# Shaping a minibinder against an Apple domain-containing protein

The target is an Apple domain-containing protein from Roseobacteraceae, possibly a single domain of it: MTQKPCYGTMFPETLGGGADNGTVTGKVFGYDTVPRGLAGPKRTPNVDTKEWEECLKCEAFDSCYKLSSAKFTLLTAIDGPIQT

The starting design is a 73-residue minibinder: MELELLKELFKLKKLSPKEVKKNLQNLASDFIDAFKKNGGSSESIKALEKAAASALAEIEEFLEEAEKEEEKS

The two are predicted to dock like this:
Amino acid sequence: MTQKPCYGTMFPETLGGGADNGTVTGKVFGYDTVPRGLAGPKRTPNVDTKEWEECLKCEAFDSCYKLSSAKFTLLTAIDGPIQT
Amino acid sequence: MELELLKELFKLKKLSPKEVKKNLQNLASDFIDAFKKNGGSSESIKALEKAAASALAEIEEFLEEAEKEEEKS
Repeated sequence: MTQKPCYGTMFPETLGGGADNGTVTGKVFGYDTVPRGLAGPKRTPNVDTKEWEECLKCEAFDSCYKLSSAKFTLLTAIDGPIQT
Repeated sequence: MELELLKELFKLKKLSPKEVKKNLQNLASDFIDAFKKNGGSSESIKALEKAAASALAEIEEFLEEAEKEEEKS
């Protein structure tokens, strides 16, 4: 089975470097960042349901999700937790 | 990045299993809620719940292995 180029990319690969505004997204899952004044930026989860349904059809779905989520967990441990 | 490499990186960074578990649980909850708000099908939500539970169990397992190795050193 040849892995697709999107393998392991369901979650964002960056948190936007502390930006107050913007969107970070992987293939399926992401966050919208908006200013929240003195409380600091707010990150709102977003999903691409169309891309998720495509991933569900993939033979590598389980391993892709595991790798994608593990990579994002490591990213948040290094760069800091997501504030929602 | 290979899952085996991630296991070694988690060990190198000395990540707290408790904190990682909490982050994974919050991650799943956030995106399940996002699917519900965006009209996601029950099939999509159930698939995410199952995938998240499986990933959490696997990551907890290798974090516990890393913790044991640290205690022995």

The site combines target strands bearing Phe29, Tyr31, Pro45 and Val47 with a helical surface bearing Trp52, Tyr65, Lys66, Leu67, Ala70 and Leu74. Three binder helices lie against it. All structures and binding effects here are computed estimates that only experiments could confirm.

Each step makes substitutions in the template, the best binder so far, and is compared with it.

## Step 1: L24F

Could L24F give the binder a tighter hold on the target?

Result: No, the predicted hold stays similar.

In helix 2, Leu24 only grazes target Ser69 and Thr73. Phenylalanine rests on Ser69, but this small polar residue probably offers a ring little to bury. The template stays.

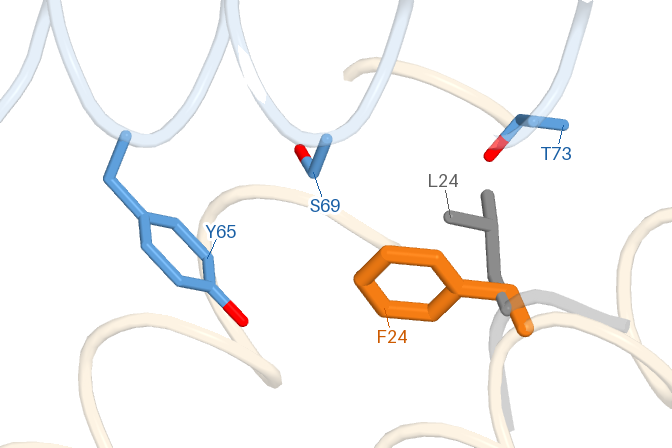
L24F near target Tyr65, Ser69 and Thr73, with the old side chain gray, the new one orange and target residues blue. These views use one predicted model apiece and draw its polar contacts as dashes; some don't hold up in repeat predictions, and the text doesn't count them.

## Step 2: L27R/N38Q

What consequence does L27R/N38Q have for binding?

Result: Essentially none is predicted.

Both positions lie in helix 2. Arg27 keeps leucine's contact with target Phe72, trading Phe11 for Ile82 and a hydrogen bond to target Tyr31. Gln38 reaches further than asparagine and bonds to the backbone of target Val47. Such bonds may only replace those made with water. Neither substitution is kept.

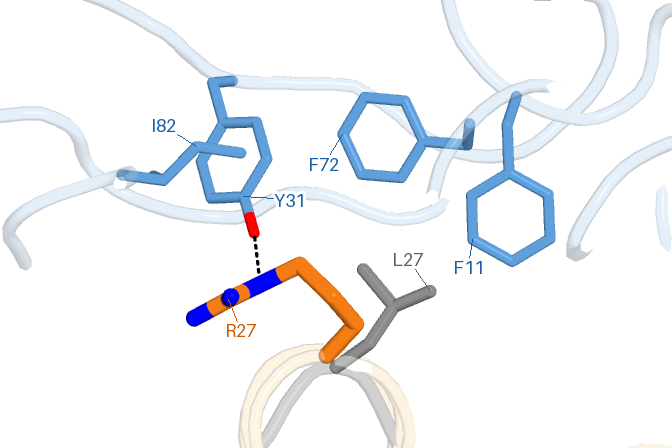
L27R with target Phe11, Tyr31, Phe72 and Ile82.

## Step 3: F10Q

How does the F10Q variant bind compared with the template?

Result: It is predicted to bind more tightly.

Phe10 in helix 1 lies against target Leu74, whereas glutamine has no lasting partner. The helix settles differently: binder Leu6 and Leu9 let go, while Glu2, Glu4 and Leu5 meet target Tyr7, Leu67 and Lys66, respectively. Removing the ring may permit a better seating. This variant becomes the template.

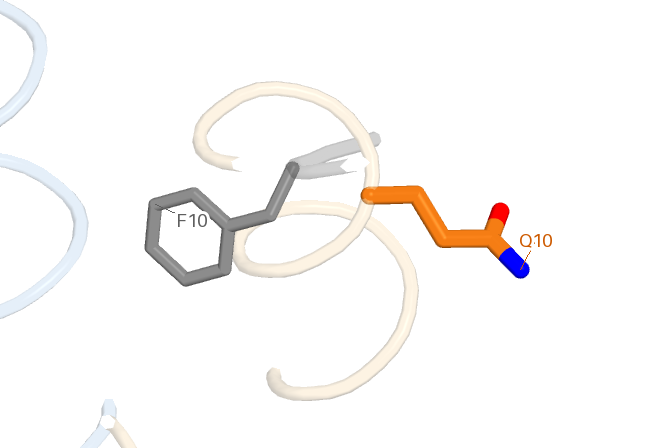
F10Q, with the old binder laid onto the new pose and no target residue near enough to draw.

## Step 4: S54H

What effect does S54H have on affinity?

Result: No discernible effect is predicted.

Ser54 in helix 3 now only brushes target Lys66. Histidine reaches target Asp62 and hydrogen-bonds to it, but binder Glu8 loses target Leu67, possibly offsetting any gain. Serine stays.

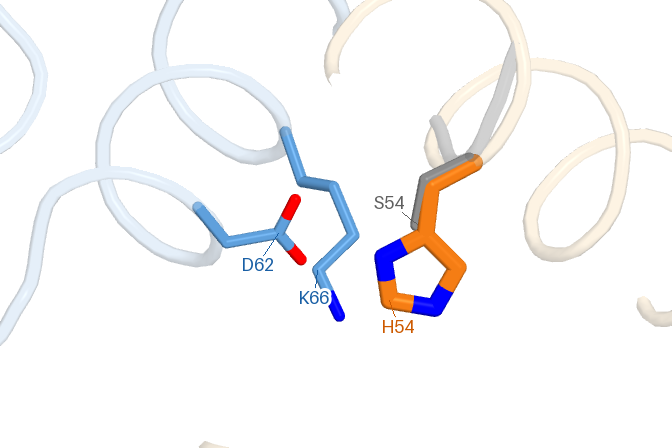
S54H with target Asp62 and Lys66.

## Step 5: L12K

Could L12K tighten the binder's grip?

Result: No, the modelled grip is looser.

Leu12 in helix 1 covers target Ala70 and Leu74. Lysine holds neither, and the new contacts of binder Glu2, Glu4 and Leu5 from step 3 disappear. This nonpolar patch likely disfavors a charge, and leucine is retained.

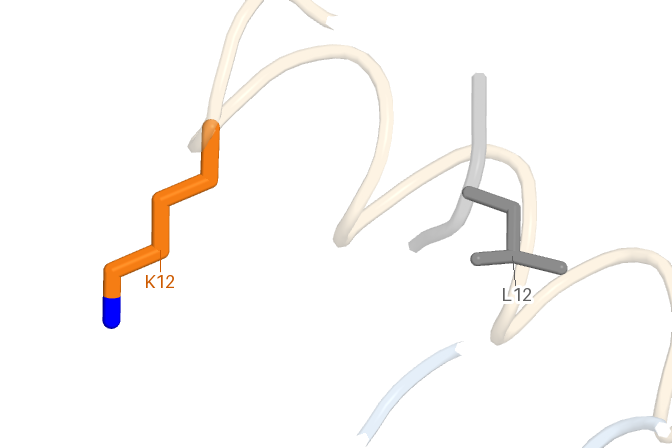
L12K, with the old binder superposed on the new pose and no target residue within drawing range.

## Step 6: E8R

What does E8R do to binding?

Result: Binding is predicted to weaken.

Glu8 in helix 1 lies along target Leu67 and Lys71. Arginine finds no stable partner, and binder Glu4, Leu5 and Lys11 lose their contacts too. Repulsion from the target's Lys71 is a plausible cause. The template is unchanged.

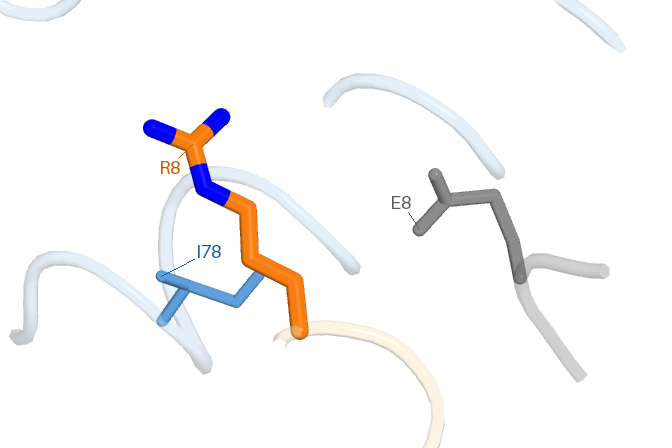
E8R near target Ile78, with the old binder laid onto the new pose.

## Step 7: E2D/L5V

How does the E2D/L5V variant compare with the template?

Result: It is expected to bind about as well.

Near the binder's N-terminus, Asp2 preserves glutamate's hydrogen bond to target Tyr7 and adds one to Gln3. Val5 touches target Leu67 where leucine touched Lys66. The shorter pair seems to exchange comparable contacts, and is not adopted.

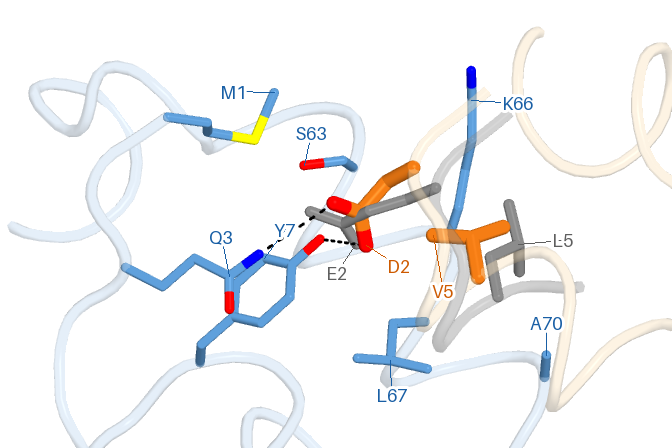
E2D/L5V with target Gln3, Tyr7, Lys66 and Leu67.

## Step 8: F35L/L48F

How does F35L/L48F affect affinity?

Result: Computed affinity hardly changes.

Phe35 in helix 2 spans target Phe29, Val47, Thr49 and Trp52, of which leucine keeps only Val47. In helix 3, Phe48 inherits leucine's contacts with target Phe29, Trp52 and Tyr65. One ring may compensate for the other, though the pair cannot establish that. The template stands.

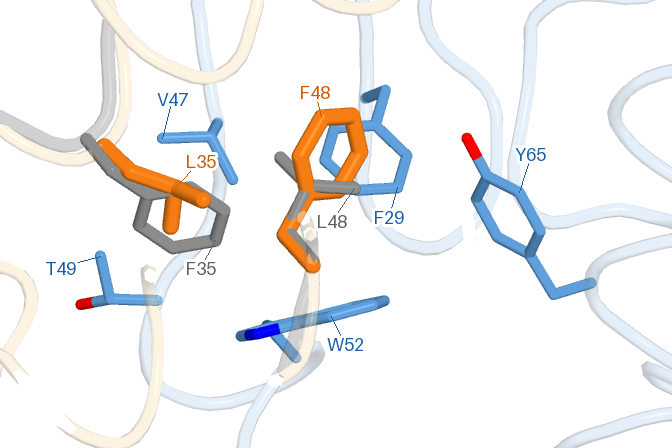
F35L/L48F with target Phe29, Val47, Thr49, Trp52 and Tyr65.

## Step 9: E8D

Could E8D give the binder a firmer hold?

Result: No, a looser hold is predicted.

Aspartate keeps glutamate's charge and its contact with target Lys71, but misses Leu67, which binder Leu5 now touches. Taken with E8R, this suggests that position 8 needs both reach and negative charge. Glutamate remains.

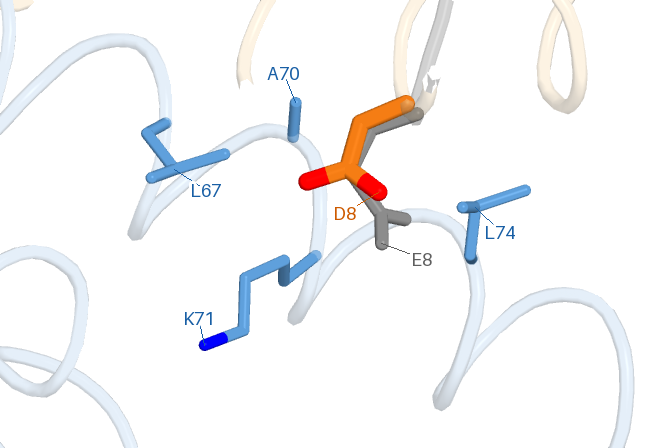
E8D with target Leu67, Ala70, Lys71 and Leu74.

## Step 10: L9M

What consequence does L9M have for the interaction?

Result: Predicted binding is practically unchanged.

Leu9 in helix 1 just skims target Ala70, and flexible methionine makes no persistent contact. There is apparently little to lose here, and the template stays.

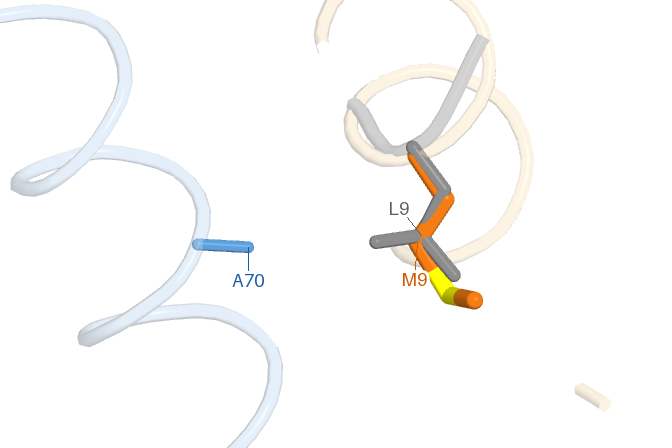
L9M beside target Ala70.

## Step 11: L27Q

How well does the L27Q variant bind relative to the template?

Result: It binds much as the template does in the model.

Leu27 touches target Phe11, Ser69 and Phe72. Glutamine keeps only Phe72 but hydrogen-bonds to target Thr73, so a polar gain may balance lost packing. The substitution is set aside.

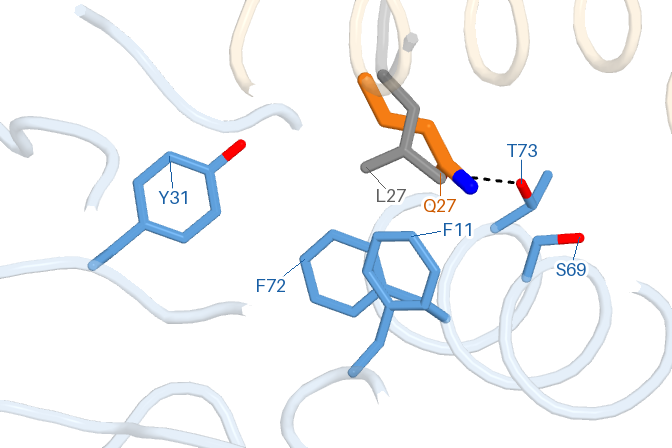
L27Q with target Phe11, Ser69, Phe72 and Thr73.

## Step 12: F31L

What is the effect of F31L on affinity?

Result: The prediction shows no clear effect.

Phe31 in helix 2 nestles against target Phe11 and the strand residues Phe29 to Tyr31 and Pro45 to Val47. Leucine retains Phe11 and Phe29 and picks up target Tyr65. Nonpolar bulk may suffice, although the contacts do not explain why shedding so much costs so little. The template is kept.

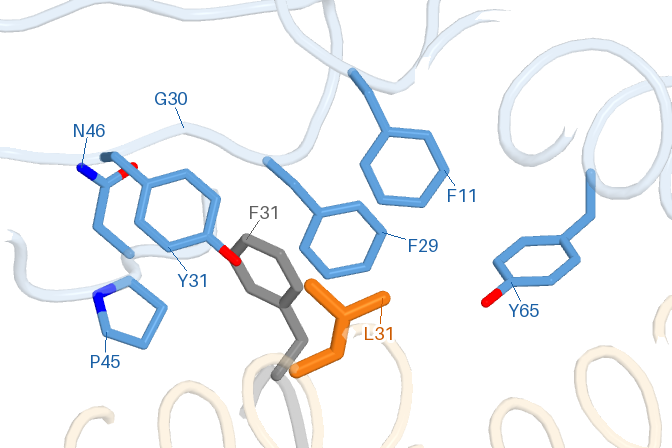
F31L with target Phe11, Phe29, Tyr31, Pro45 and Tyr65.

## Step 13: F31Y/L48F

Could F31Y/L48F help the binder hold on more tightly?

Result: Yes, a tighter hold is predicted.

Binder Tyr31 keeps most of phenylalanine's packing, reaches target Ile82 and hydrogen-bonds to the backbone of target Gly30. Phe48 again takes leucine's place against target Phe29, Trp52 and Tyr65, while binder Asp30 gains a bond to target Gln83. A satisfied hydroxyl and fuller aromatic packing could both help, but neither substitution is tested alone. Both enter the template.

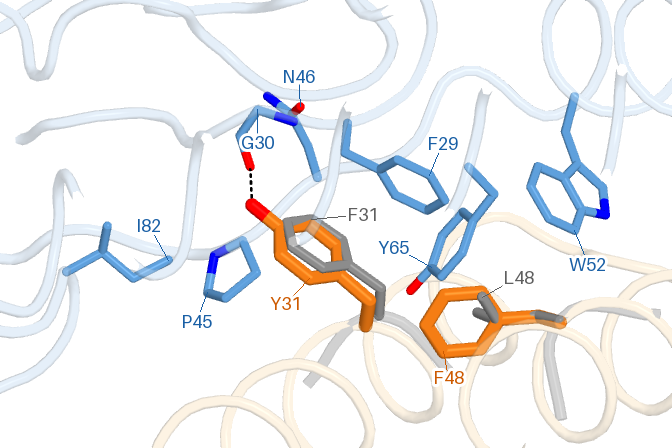
F31Y/L48F with target Phe29, Gly30, Trp52, Tyr65 and Ile82.

## Step 14: L27I

What does L27I mean for binding?

Result: Binding is predicted to strengthen.

Isoleucine keeps leucine's contacts with target Phe11 and Phe72 and adds Thr73. Nearby, binder Asn23 hydrogen-bonds to target Thr76 and the Thr73 backbone. Branching close to the backbone may let isoleucine reach Thr73 without sacrificing Phe11, as glutamine did. L27I is carried forward.

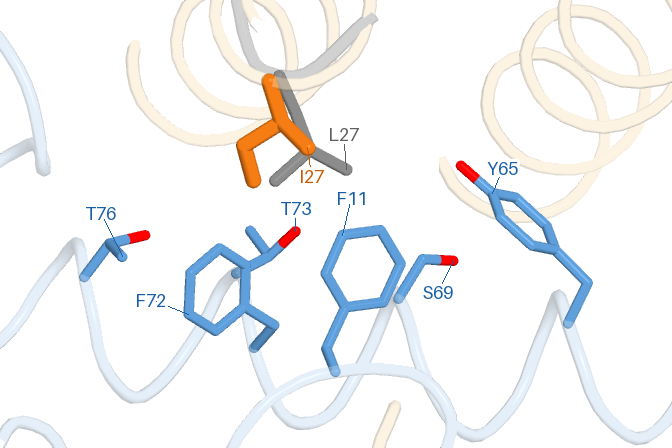
L27I with target Phe11, Phe72, Thr73 and Thr76.

## Step 15: L12K

How does L12K fare against the present template?

Result: The variant is predicted to bind far more weakly.

Lysine again abandons target Ala70 and Leu74, and binder Glu4, Leu5 and Glu8 lose their contacts around target Lys66 and Leu67. Leu12 appears to anchor the seating of helix 1, and it stays.

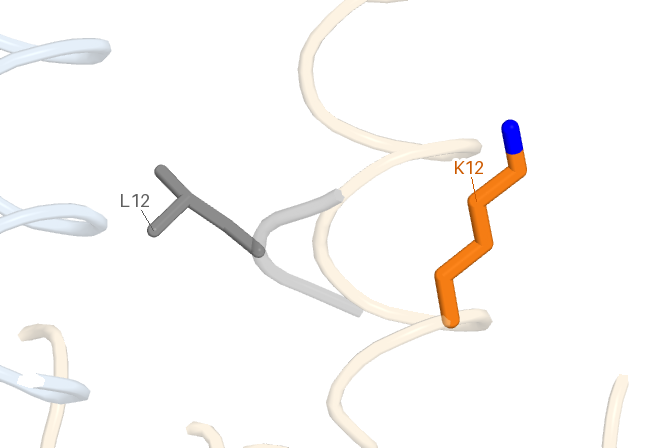
L12K, with the old binder overlaid on the new pose and no target residue close enough to show.

## Step 16: L3W

What effect does L3W have on affinity for the target?

Result: Predicted affinity decreases.

Neither leucine nor tryptophan at this helix 1 position touches the target consistently, so the contacts leave the loss unexplained. The template stands.

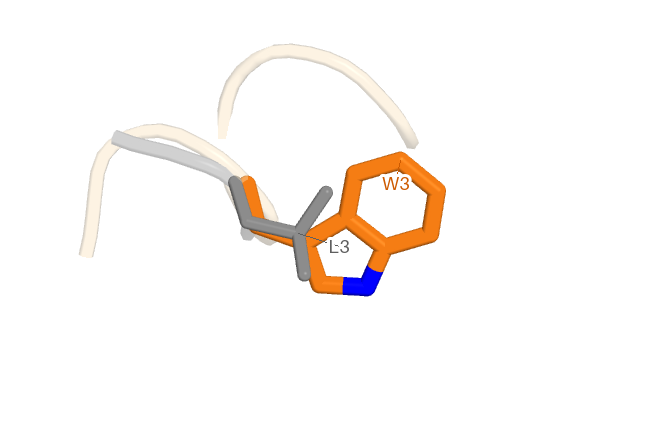
L3W, with no target residue near enough to draw.

## Step 17: L3W/I59L

Could L3W/I59L give the binder a tighter hold?

Result: No, the computed hold is much looser.

Ile59 in helix 3 rests on target Ala70. Leucine loses that contact, Trp3 now meets Ala70, and binder Glu4, Leu5 and Glu8 lose contacts. The drop exceeds that of L3W alone, suggesting that I59L adds a cost, at least alongside tryptophan. Neither is kept.

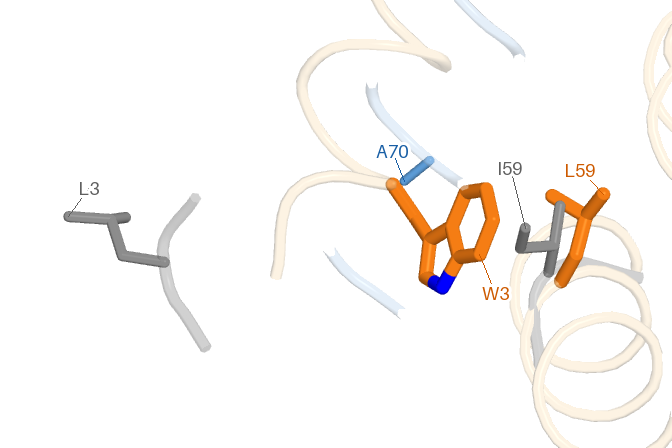
L3W/I59L near target Ala70, with the old binder laid onto the new pose.

## Step 18: A52S

What consequence does A52S have for binding?

Result: None of note is predicted.

Ala52 in helix 3 scarcely reaches target Tyr65. Serine hydrogen-bonds to it, perhaps only repaying the cost of shedding water. Alanine remains.

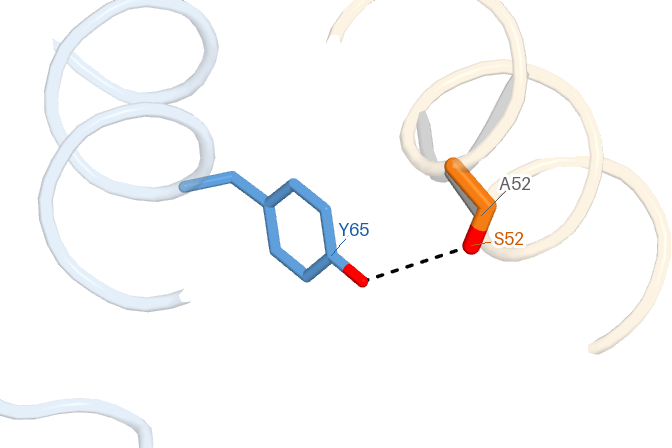
A52S with target Tyr65.

## Step 19: L24H

How does the L24H variant bind compared with the template?

Result: It is expected to bind similarly.

Histidine rests on target Thr73 as Leu24 now does, though binder Asn23 and Ile59 lose some packing. Together with L24F, this suggests a tolerant position. The template stays.

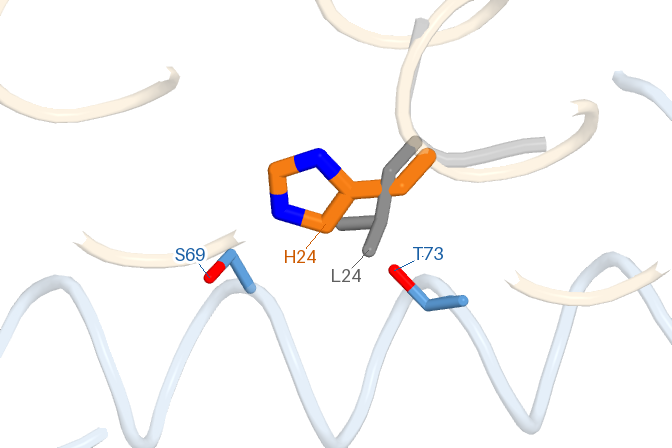
L24H with target Ser69 and Thr73.

## The resulting design

The best design carries F10Q/L27I/F31Y/L48F. It is predicted to bind far better than the starting design, with a confidently modelled interface.

Its sequence is: MELELLKELQKLKKLSPKEVKKNLQNIASDYIDAFKKNGGSSESIKAFEKAAASALAEIEEFLEEAEKEEEKS

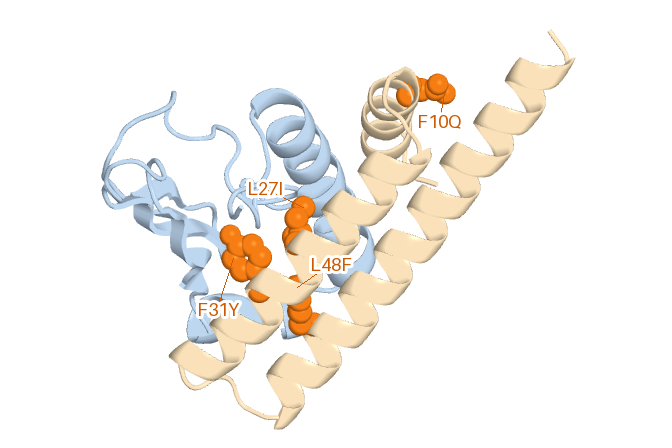
The final complex, with the target pale blue, the binder pale orange and side chains that differ from the start as orange spheres.

## What this target wants

The predictions favor a hydrophobic center, with binder Tyr31, Phe35 and Phe48 gathered around target Phe29. Tyrosine at 31, which bonds to the target's Gly30 backbone, and phenylalanine at 48 are supported as a pair. At 27, isoleucine is preferred against target Phe11, Phe72 and Thr73.

Along the helical surface, they favor leucine at 12 over target Ala70 and Leu74, and glutamate at 8 beside target Leu67 and Lys71. Polar glutamine at 10 does better than phenylalanine, apparently by letting helix 1 reseat. Isoleucine at 59 is worth keeping against target Ala70.

The models argue against lysine at 12, arginine or aspartate at 8, and tryptophan at 3, especially with leucine at 59. Positions 9 and 24 tolerate the replacements tried, and extra hydrogen bonds from 52 or 54 bring no predicted gain.